# Side-chain swaps in an antibody against ZapA

The starting design was an antibody Fv modelled against the helices of ZapA, a bacterial cell division protein, here from Thermodesulfobacteriota. Every structure and binding change below was computed, not measured.

Target sequence: MKRLTIRFFDIDYVIKTDAQEDYVQKIASFIEDKVREISKVESSIVVPRSFLLAMLKITDDYFRVEKDFEEFKDRAEERSNRLLQILESSLKENESFSSGDGTRREEFGTEELEDSFKHR

Starting design: VH: QVQLVQSGPEVKKPGTSMKISCKASGFIFSDYSIQWVRQARGQRLEWIGWIDPESGETNYAQKFQERVTITRDMSTSTAYMELSSLRSEDTAVYYCAAKRKGPSGFRYWGQGTLVTVSS VL: DIQMTQSPSSLSASVGDRVTITCRASQSVFSKLNWYQQKPGRAPKLLIYAVFRLASGVPSRFSGSGSGTDFTLTISSLQPEDFATYYCQQYSSYPSTFGQGTKLEIK

Folding the sequences together gives this model.
């Protein structure tokens, strides 16, 4: 755990984390932009440190889940395509119909759907 | 393997319509919006509109609103874009792209369809 | 419409160089900015979304930063396959708009 100084709405906060400083600052800037989308903020906003830490953690958890989900979908699509290749090779030898699509479906978080709806 | 396969090149006369197909495979069609973008030679990409395959909802750039229709067929995982009243300025490569719902970009792209409008 | 202006319009660089491309929006697009790579005769490829998020399969030498109106794409150590045209895209307001592109050529 190391001490990082991050800037949030022009106020510096010292936090303890194992995360990279560049990444933490990018998350903070992302949160600033979300706040600005909701309300017109033209000056500094001072928030309790615990609120900032919670927002950073929630946003980081969201990005990790999104990344894990993307990777899981990629692996599922790869497995489905590989299975189809095996089945097609076998069916070509026997001249039978190829069948089935092994692609898997997964559930999504609600916040991504809200943003997608706005900008679809 | 993920693919968006578009219909082949078209040569059209001014005042006519063109319709491009975009067949998706290798991903869940309803999880993505299908976006349409064009690029004239030497020019920047220009967004046309999108369709949500699940609901059929569309959104068009105002520039194209009176001339564009985007549709889809869920049974074939295919989206279509029709542009009417063609002009020479509509000569471009037309792309379909898939965007995952949420704060994301256009992740999968079709190969492009050249549409030439000449008098 | 939000106008997106890239700088430079073109540049020449050598393999191994660090390259920075900028994109400026005519008004705030918040964090709603993507970067694409396009090679001649091919469709664009998504590199970065939401300013700094790498798309799946994109090498870590690519990075993005910025917020509001000013954004950068950085390639930390240029590789032969990175010679292409790069576009930024905003999706904050309809219509979504793209920059004019930055052509990256071999020196």
């Amino acid at each position: 755990m190391k001490r990082l100084t991050i800037r949030f709405f022009d106020i510096d906060y010292v936090i303890k984390t194992d995360a990279q400083e560049d990444y933490v600052q990018k998350i903070a800037s992302f949160i600033e932009d979300k706040v600005r989308e909701i309300s017109k903020v033209e000056s500094s906003i001072v928030v309790p440190r615990s609120f900032l830490l919670a927002m950073l953690k929630i946003t980081d958890d969201y990005f990790r889940v999104e990344k894990d989900f993307e990777e899981f979908k990629d692996r599922a699509e790869e497995r489905s395509n590989r299975l189809l290749q095996i089945l097609e090779s076998s069916l070509k030898e026997n001249e039978s119909f190829s069948s089935g699509d092994g692609t898997r479906r997964e559930e999504f978080g609600t916040e991504e759907l809200e943003d997608s709806f706005k900008h679809r | 393997q993920v693919q968006l396969v578009q219909s082949g090149p078209e040569v059209k006369k001014p005042g006519t319509s063109m319709k491009i197909s975009c067949k998706a495979s290798g991903f869940i069609f309803s999880d993505y919006s299908i976006q349409w973008v064009r690029q004239a030679r030497g020019q920047r990409l220009e967004w046309i509109g999108w369709i949500d395959p699940e609901s059929g909802e569309t959104n068009y750039a105002q520039k194209f609103q009176e001339r564009v229709t985007i549709t889809r067929d869920m049974s074939t995982s295919t989206a279509y874009m029709e542009l009417s009243s063609l002009r020479s300025e509509d000569t471009a490569v037309y792309y379909c792209a898939a965007k995952r719902k949420g704060p994301s970009g256009f992740r999968y792209w079709g190969q492009g369809t050249l549409v030439t409008v000449s008098s | 419409d939000i106008q997106m202006t890239q700088s430079p319009s073109s540049l020449s660089a050598s393999v191994g160089d660090r390259v920075t491309i900028t994109c400026r929006a005519s008004q705030s697009v918040f964090s709603k900015l993507n970067w694409y790579q396009q090679k001649p005769g091919r469709a664009p490829k998504l590199l970065i979304y939401a300013v700094f998020r790498l798309a799946s399969g994109v090498p870590s030498r690519f990075s993005g930063s910025g917020s509001g109106t000013d954004f950068t794409l950085t390639i930390s150590s240029l590789q032969p396959e990175d010679f292409a045209t790069y576009y930024c895209q905003q999706y904050s307001s309809y219509p979504s708009t793209f920059g004019q592109g930055t052509k990256l050529e071999i020196k």

Numbering runs sequentially along each chain. Antibody residues are marked VH or VL, and unmarked residues belong to ZapA.

VL F30, VL S31 and VL K32 lay along the target from F30 to E37, while VL F52 nestled against Y23, K26 and F63. In CDR-H3, VH R100 formed a salt bridge with E70, and VH R107 paired with both E70 and D74. Other loop residues met the target's tail, K118 to R120. Each variant was built on the current lead and compared with it.

## 1. VL F52W

VL F52W was predicted to be very harmful. The original phenylalanine in CDR-L2 fitted against Y23, K26 and F63, but with tryptophan the antibody could not be placed reliably. The larger ring may have been too bulky for that space. The starting design stayed the lead.

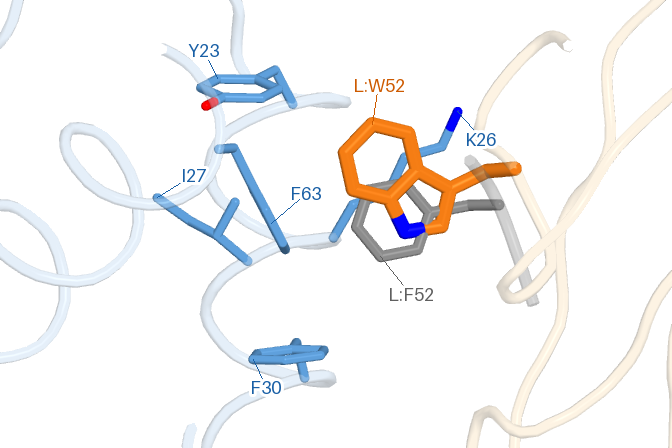
VL F52W near target Y23, K26, F30 and F63, with the old side chain gray, the new one orange and target residues blue. In every panel, a dashed line is a polar contact in that particular model; the description keeps to bonds found in a majority of the models.

## 2. VH Y108R

Swapping in VH Y108R was predicted to be helpful, and this variant became the current lead. The CDR-H3 tyrosine had only grazed D74 and E77. Arginine formed salt bridges with both as the pose shifted, suggesting that a long, positive side chain suited this acidic stretch of helix.

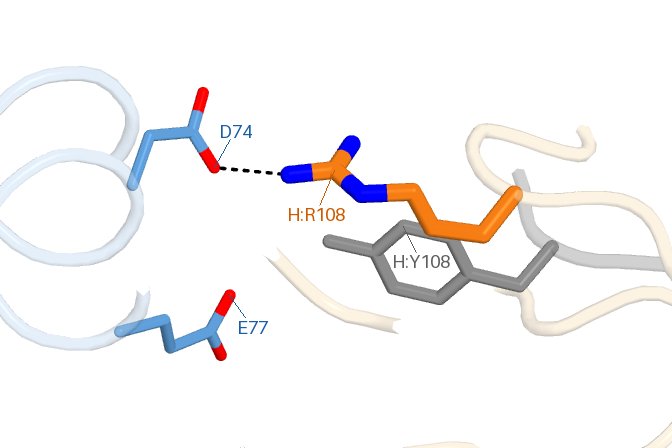
VH Y108R beside target D74 and E77.

## 3. VL S31T

The prediction for VL S31T was harmful, so it was dropped. Serine in CDR-L1 had rested against target F30 and D33, hydrogen bonding to D33 through both backbone and side chain. Threonine kept the packing but lost both bonds. It also has a hydroxyl, so its extra methyl group probably disturbed the geometry.

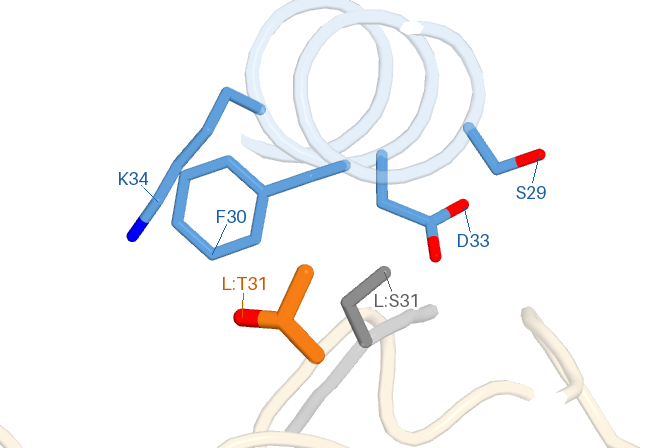
VL S31T among target S29, F30, D33 and K34.

## 4. VL S31L

At the same position, VL S31L was predicted to be severely harmful and was discarded. No trustworthy pose emerged, leaving no new contacts to inspect. Leucine cannot reproduce serine's side-chain hydrogen bond to D33, and its branched, oily shape may have sat poorly beside that charge.

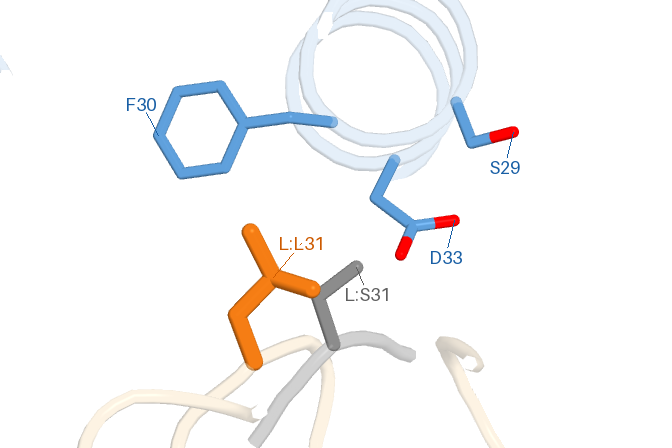
VL S31L near target S29, F30 and D33.

## 5. VL F30Y

VL F30Y came out as harmless in the prediction, with no real gain, and the lead was unchanged. Either ring at this CDR-L1 position lay against D33, R36 and E37. The shared aromatic surface apparently did the work, with little added by the hydroxyl.

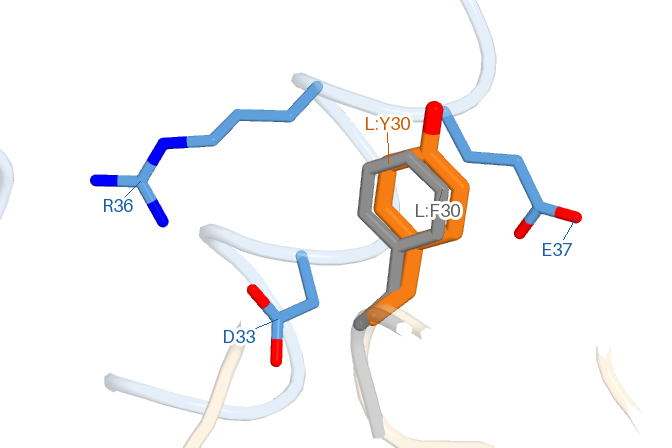
VL F30Y alongside target D33, R36 and E37.

## 6. VH R107Q/VL F30E

Together, VH R107Q/VL F30E were predicted to be very harmful, and neither was kept. The complex could not be modelled with confidence. Glutamine removed the charge behind the CDR-H3 salt bridges to E70 and D74, while glutamate replaced a packing ring with a negative charge near D33 and E37. Either swap, or both, could have caused the decline.

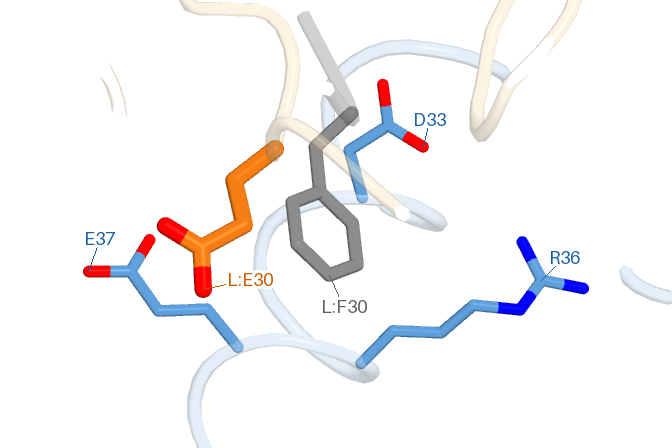
VL F30E near target D33, R36 and E37.

## 7. VH G26Y/VL S31H

The pair VH G26Y/VL S31H was predicted to be helpful, and both swaps joined the lead. In CDR-H1, glycine had scarcely reached E77 and N81. In the shifted pose, tyrosine lay against N81 and L84 and hydrogen bonded to E88.

The VL histidine preserved serine's packing and both hydrogen bonds to D33, and added contact with S29. Set beside threonine and leucine, this suggested that keeping those bonds mattered more than staying small. Neither swap was tested alone, however, so the credit could not be divided.

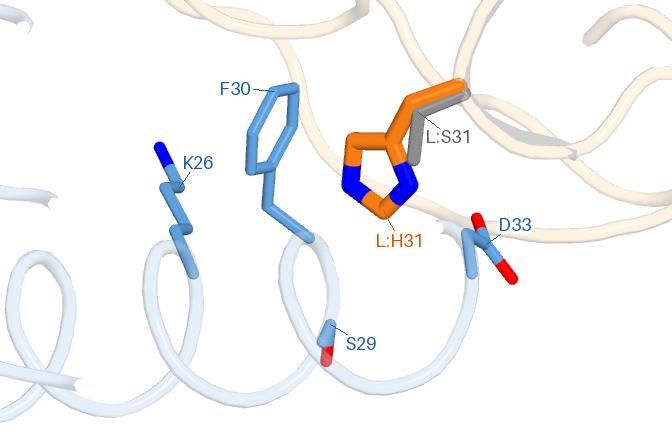
VL S31H near target K26, S29, F30 and D33, with the old binder laid onto the new pose.

## 8. VH R100K

VH R100K was predicted to be highly harmful and was left behind. In the current lead, this CDR-H3 arginine pressed against E70 and K73 and formed salt bridges with E70, D74 and E77. Lysine held on to the E70 bridge alone and remained near the like charge of K73. The pose moved, and VH F27 lost its packing against E77. Charge alone seemed insufficient, probably because arginine's broad guanidinium group can engage several partners at once.

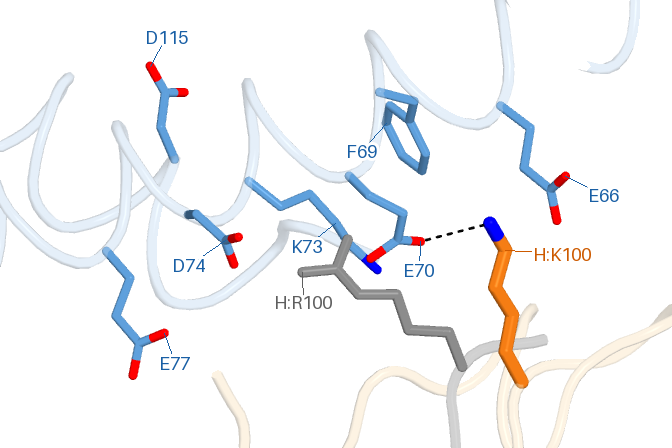
VH R100K with target residues including E70, K73, D74 and E77.

## 9. VH E54R/VL F52V

The prediction for VH E54R/VL F52V was strongly harmful, so the lead stood. Neither side chain at VH position 54, in CDR-H2, made a lasting target contact. The VL valine still touched K26 but no longer reached Y23 or F63.

As the pose shifted, VH I28 replaced VH F27 against E77, VH D31 lost its salt bridge to K73, and VL H31 lost its backbone bond to D33. The missing aromatic ring was a plausible cause, though the charge reversal could not be excluded.

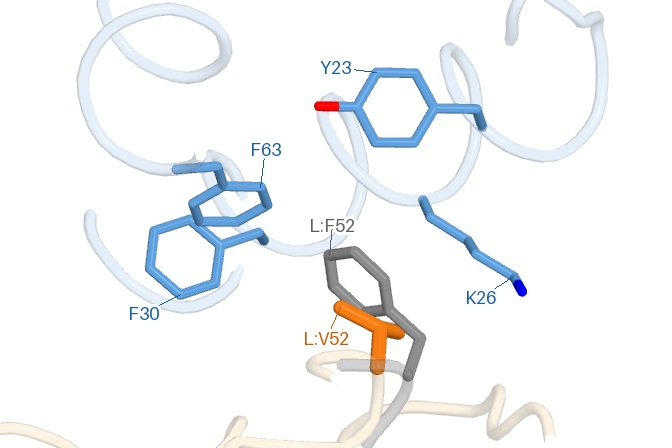
VL F52V among target Y23, K26, F30 and F63.

## 10. VH G102R

Predicted to be helpful, VH G102R was carried forward. The CDR-H3 glycine had no stable contact, whereas arginine hydrogen bonded to Y62. The pose adjusted, bringing VL F52 against target F30 and costing VH R107 its salt bridge with D74. The benefit may have come from the new bond, the extra aromatic packing, or both.

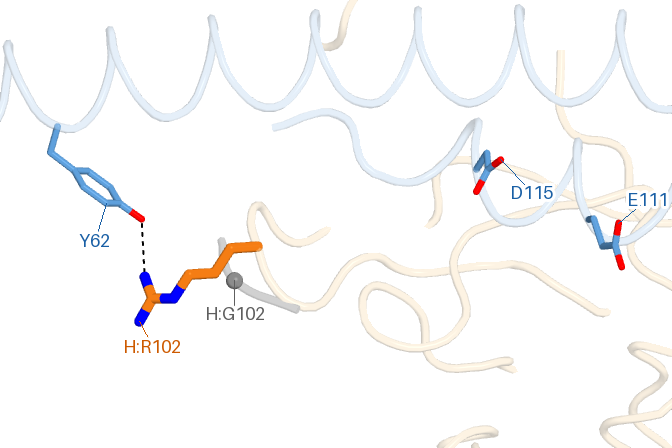
VH G102R with target Y62, E111 and D115.

## 11. VL F30Y

Tried on the updated lead, VL F30Y was again predicted to be harmless and was not adopted. Tyrosine covered D33, R36 and E37 just as phenylalanine had. Even with histidine now next door, the two rings appeared interchangeable.

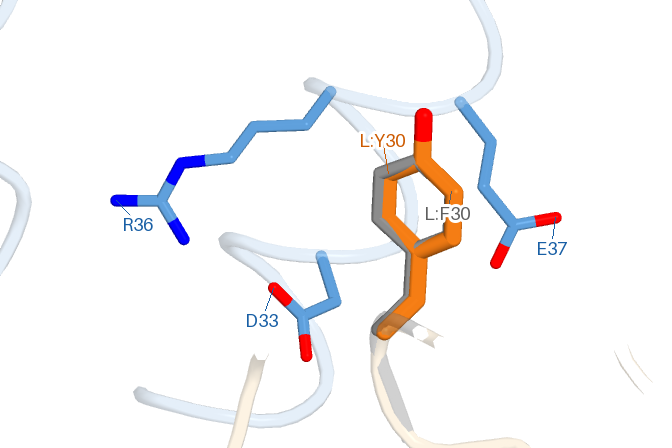
VL F30Y beside target D33, R36 and E37.

## 12. VH F27T

VH F27T was predicted to be harmless, leaving the lead as it was. Threonine in CDR-H1 settled against E77, which phenylalanine by now only brushed. Elsewhere, VH R107 regained its salt bridge to D74 while VH R108 lost its bridge to E77. These exchanges may have roughly cancelled.

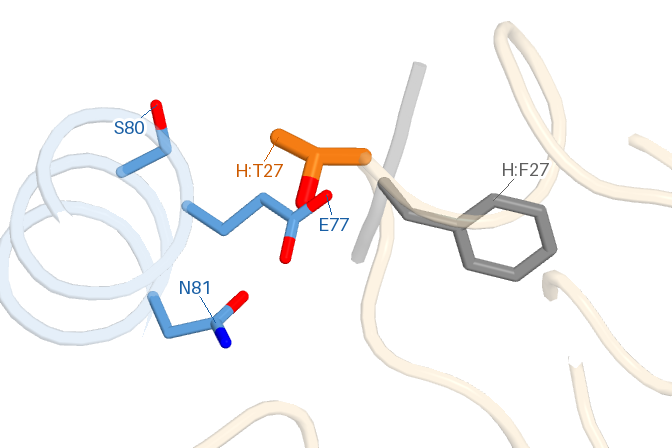
VH F27T near target E77, S80 and N81.

## 13. VH Y32D/VL F52Y

Combining VH Y32D/VL F52Y was predicted to be very harmful, and both were dropped. VH Y32 in CDR-H1 had leaned on E77 and hydrogen bonded to it. Aspartate made no steady contact and may have been repelled by the acidic helix. The VL tyrosine retained K26 and F63 but lost Y23 and target F30.

VH R107 traded its E70 salt bridge for bridges to D74 and E77, while VH P103 lost its packing and VL Y49 its hydrogen bond at E66. The damage could not be assigned to either swap alone.

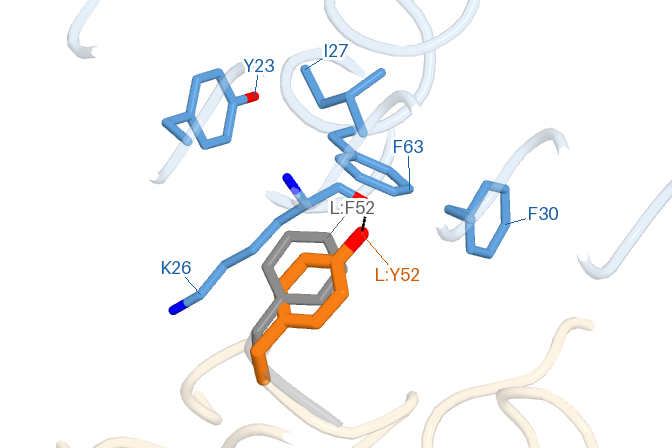
VL F52Y among target Y23, K26, I27, F30 and F63.

## 14. VH D31S

The swap VH D31S was predicted to be harmless and did not displace the lead. This CDR-H1 aspartate had begun with a salt bridge to K73, but in the current lead it hardly touched that residue, so there was probably little to lose. Serine made no persistent contact, and VH F27 picked up packing against S80.

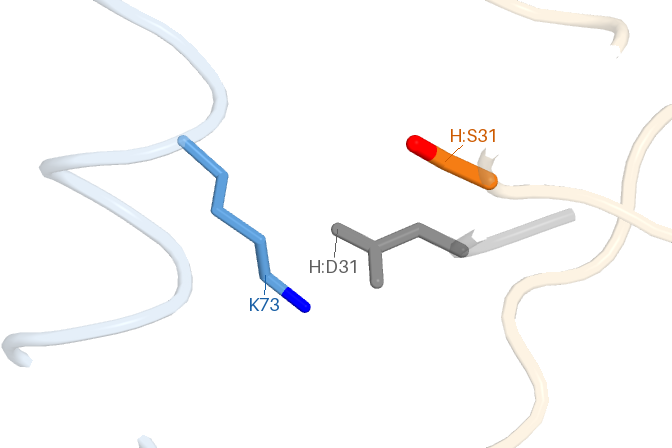
VH D31S near target K73.

## The final design and what ZapA wanted

The best design carried VH G26Y/G102R/Y108R and VL S31H. It was predicted to bind far better than the start, with moderate confidence in the modelled interface.

Final design: VH: QVQLVQSGPEVKKPGTSMKISCKASYFIFSDYSIQWVRQARGQRLEWIGWIDPESGETNYAQKFQERVTITRDMSTSTAYMELSSLRSEDTAVYYCAAKRKRPSGFRRWGQGTLVTVSS VL: DIQMTQSPSSLSASVGDRVTITCRASQSVFHKLNWYQQKPGRAPKLLIYAVFRLASGVPSRFSGSGSGTDFTLTISSLQPEDFATYYCQQYSSYPSTFGQGTKLEIK

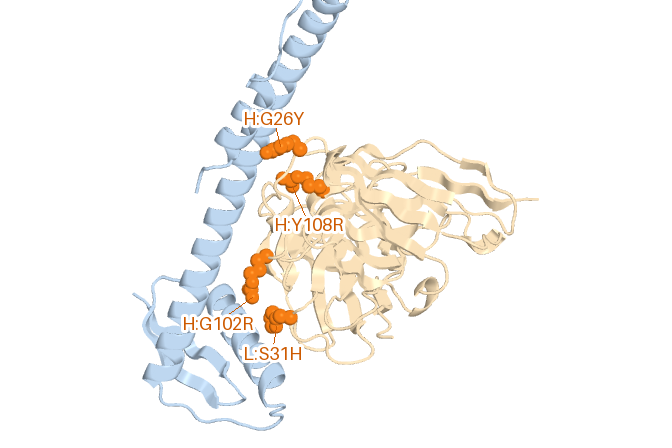
The whole final complex, with ZapA pale blue, the antibody pale orange and side chains that differ from the start as orange spheres.

On the VH side, the predictions favored arginines facing the acidic run of E70, D74 and E77. VH R100, VH R107 and VH R108 supplied the salt bridges, while VH Y32 hydrogen bonded to E77 and VH R102 to Y62. Tyrosine at VH position 26 arrived in a helpful pair, but it was not among the final model's main contacts.

On the VL side, they favored phenylalanine at position 52 against target Y23, K26, F30 and F63, and either phenylalanine or tyrosine at VL position 30. VL position 31 did best with a residue that kept both hydrogen bonds to D33, as serine and histidine did.

The predictions argued against lysine at VH position 100, threonine or leucine at VL position 31, and tryptophan at VL position 52. Evidence from paired swaps, which was less certain, also discouraged valine or tyrosine at that last site, removing the charge of VH R107, and placing acidic side chains against ZapA's acidic patches. VH positions 27 and 31 were more forgiving, each accepting a small polar residue with little predicted change.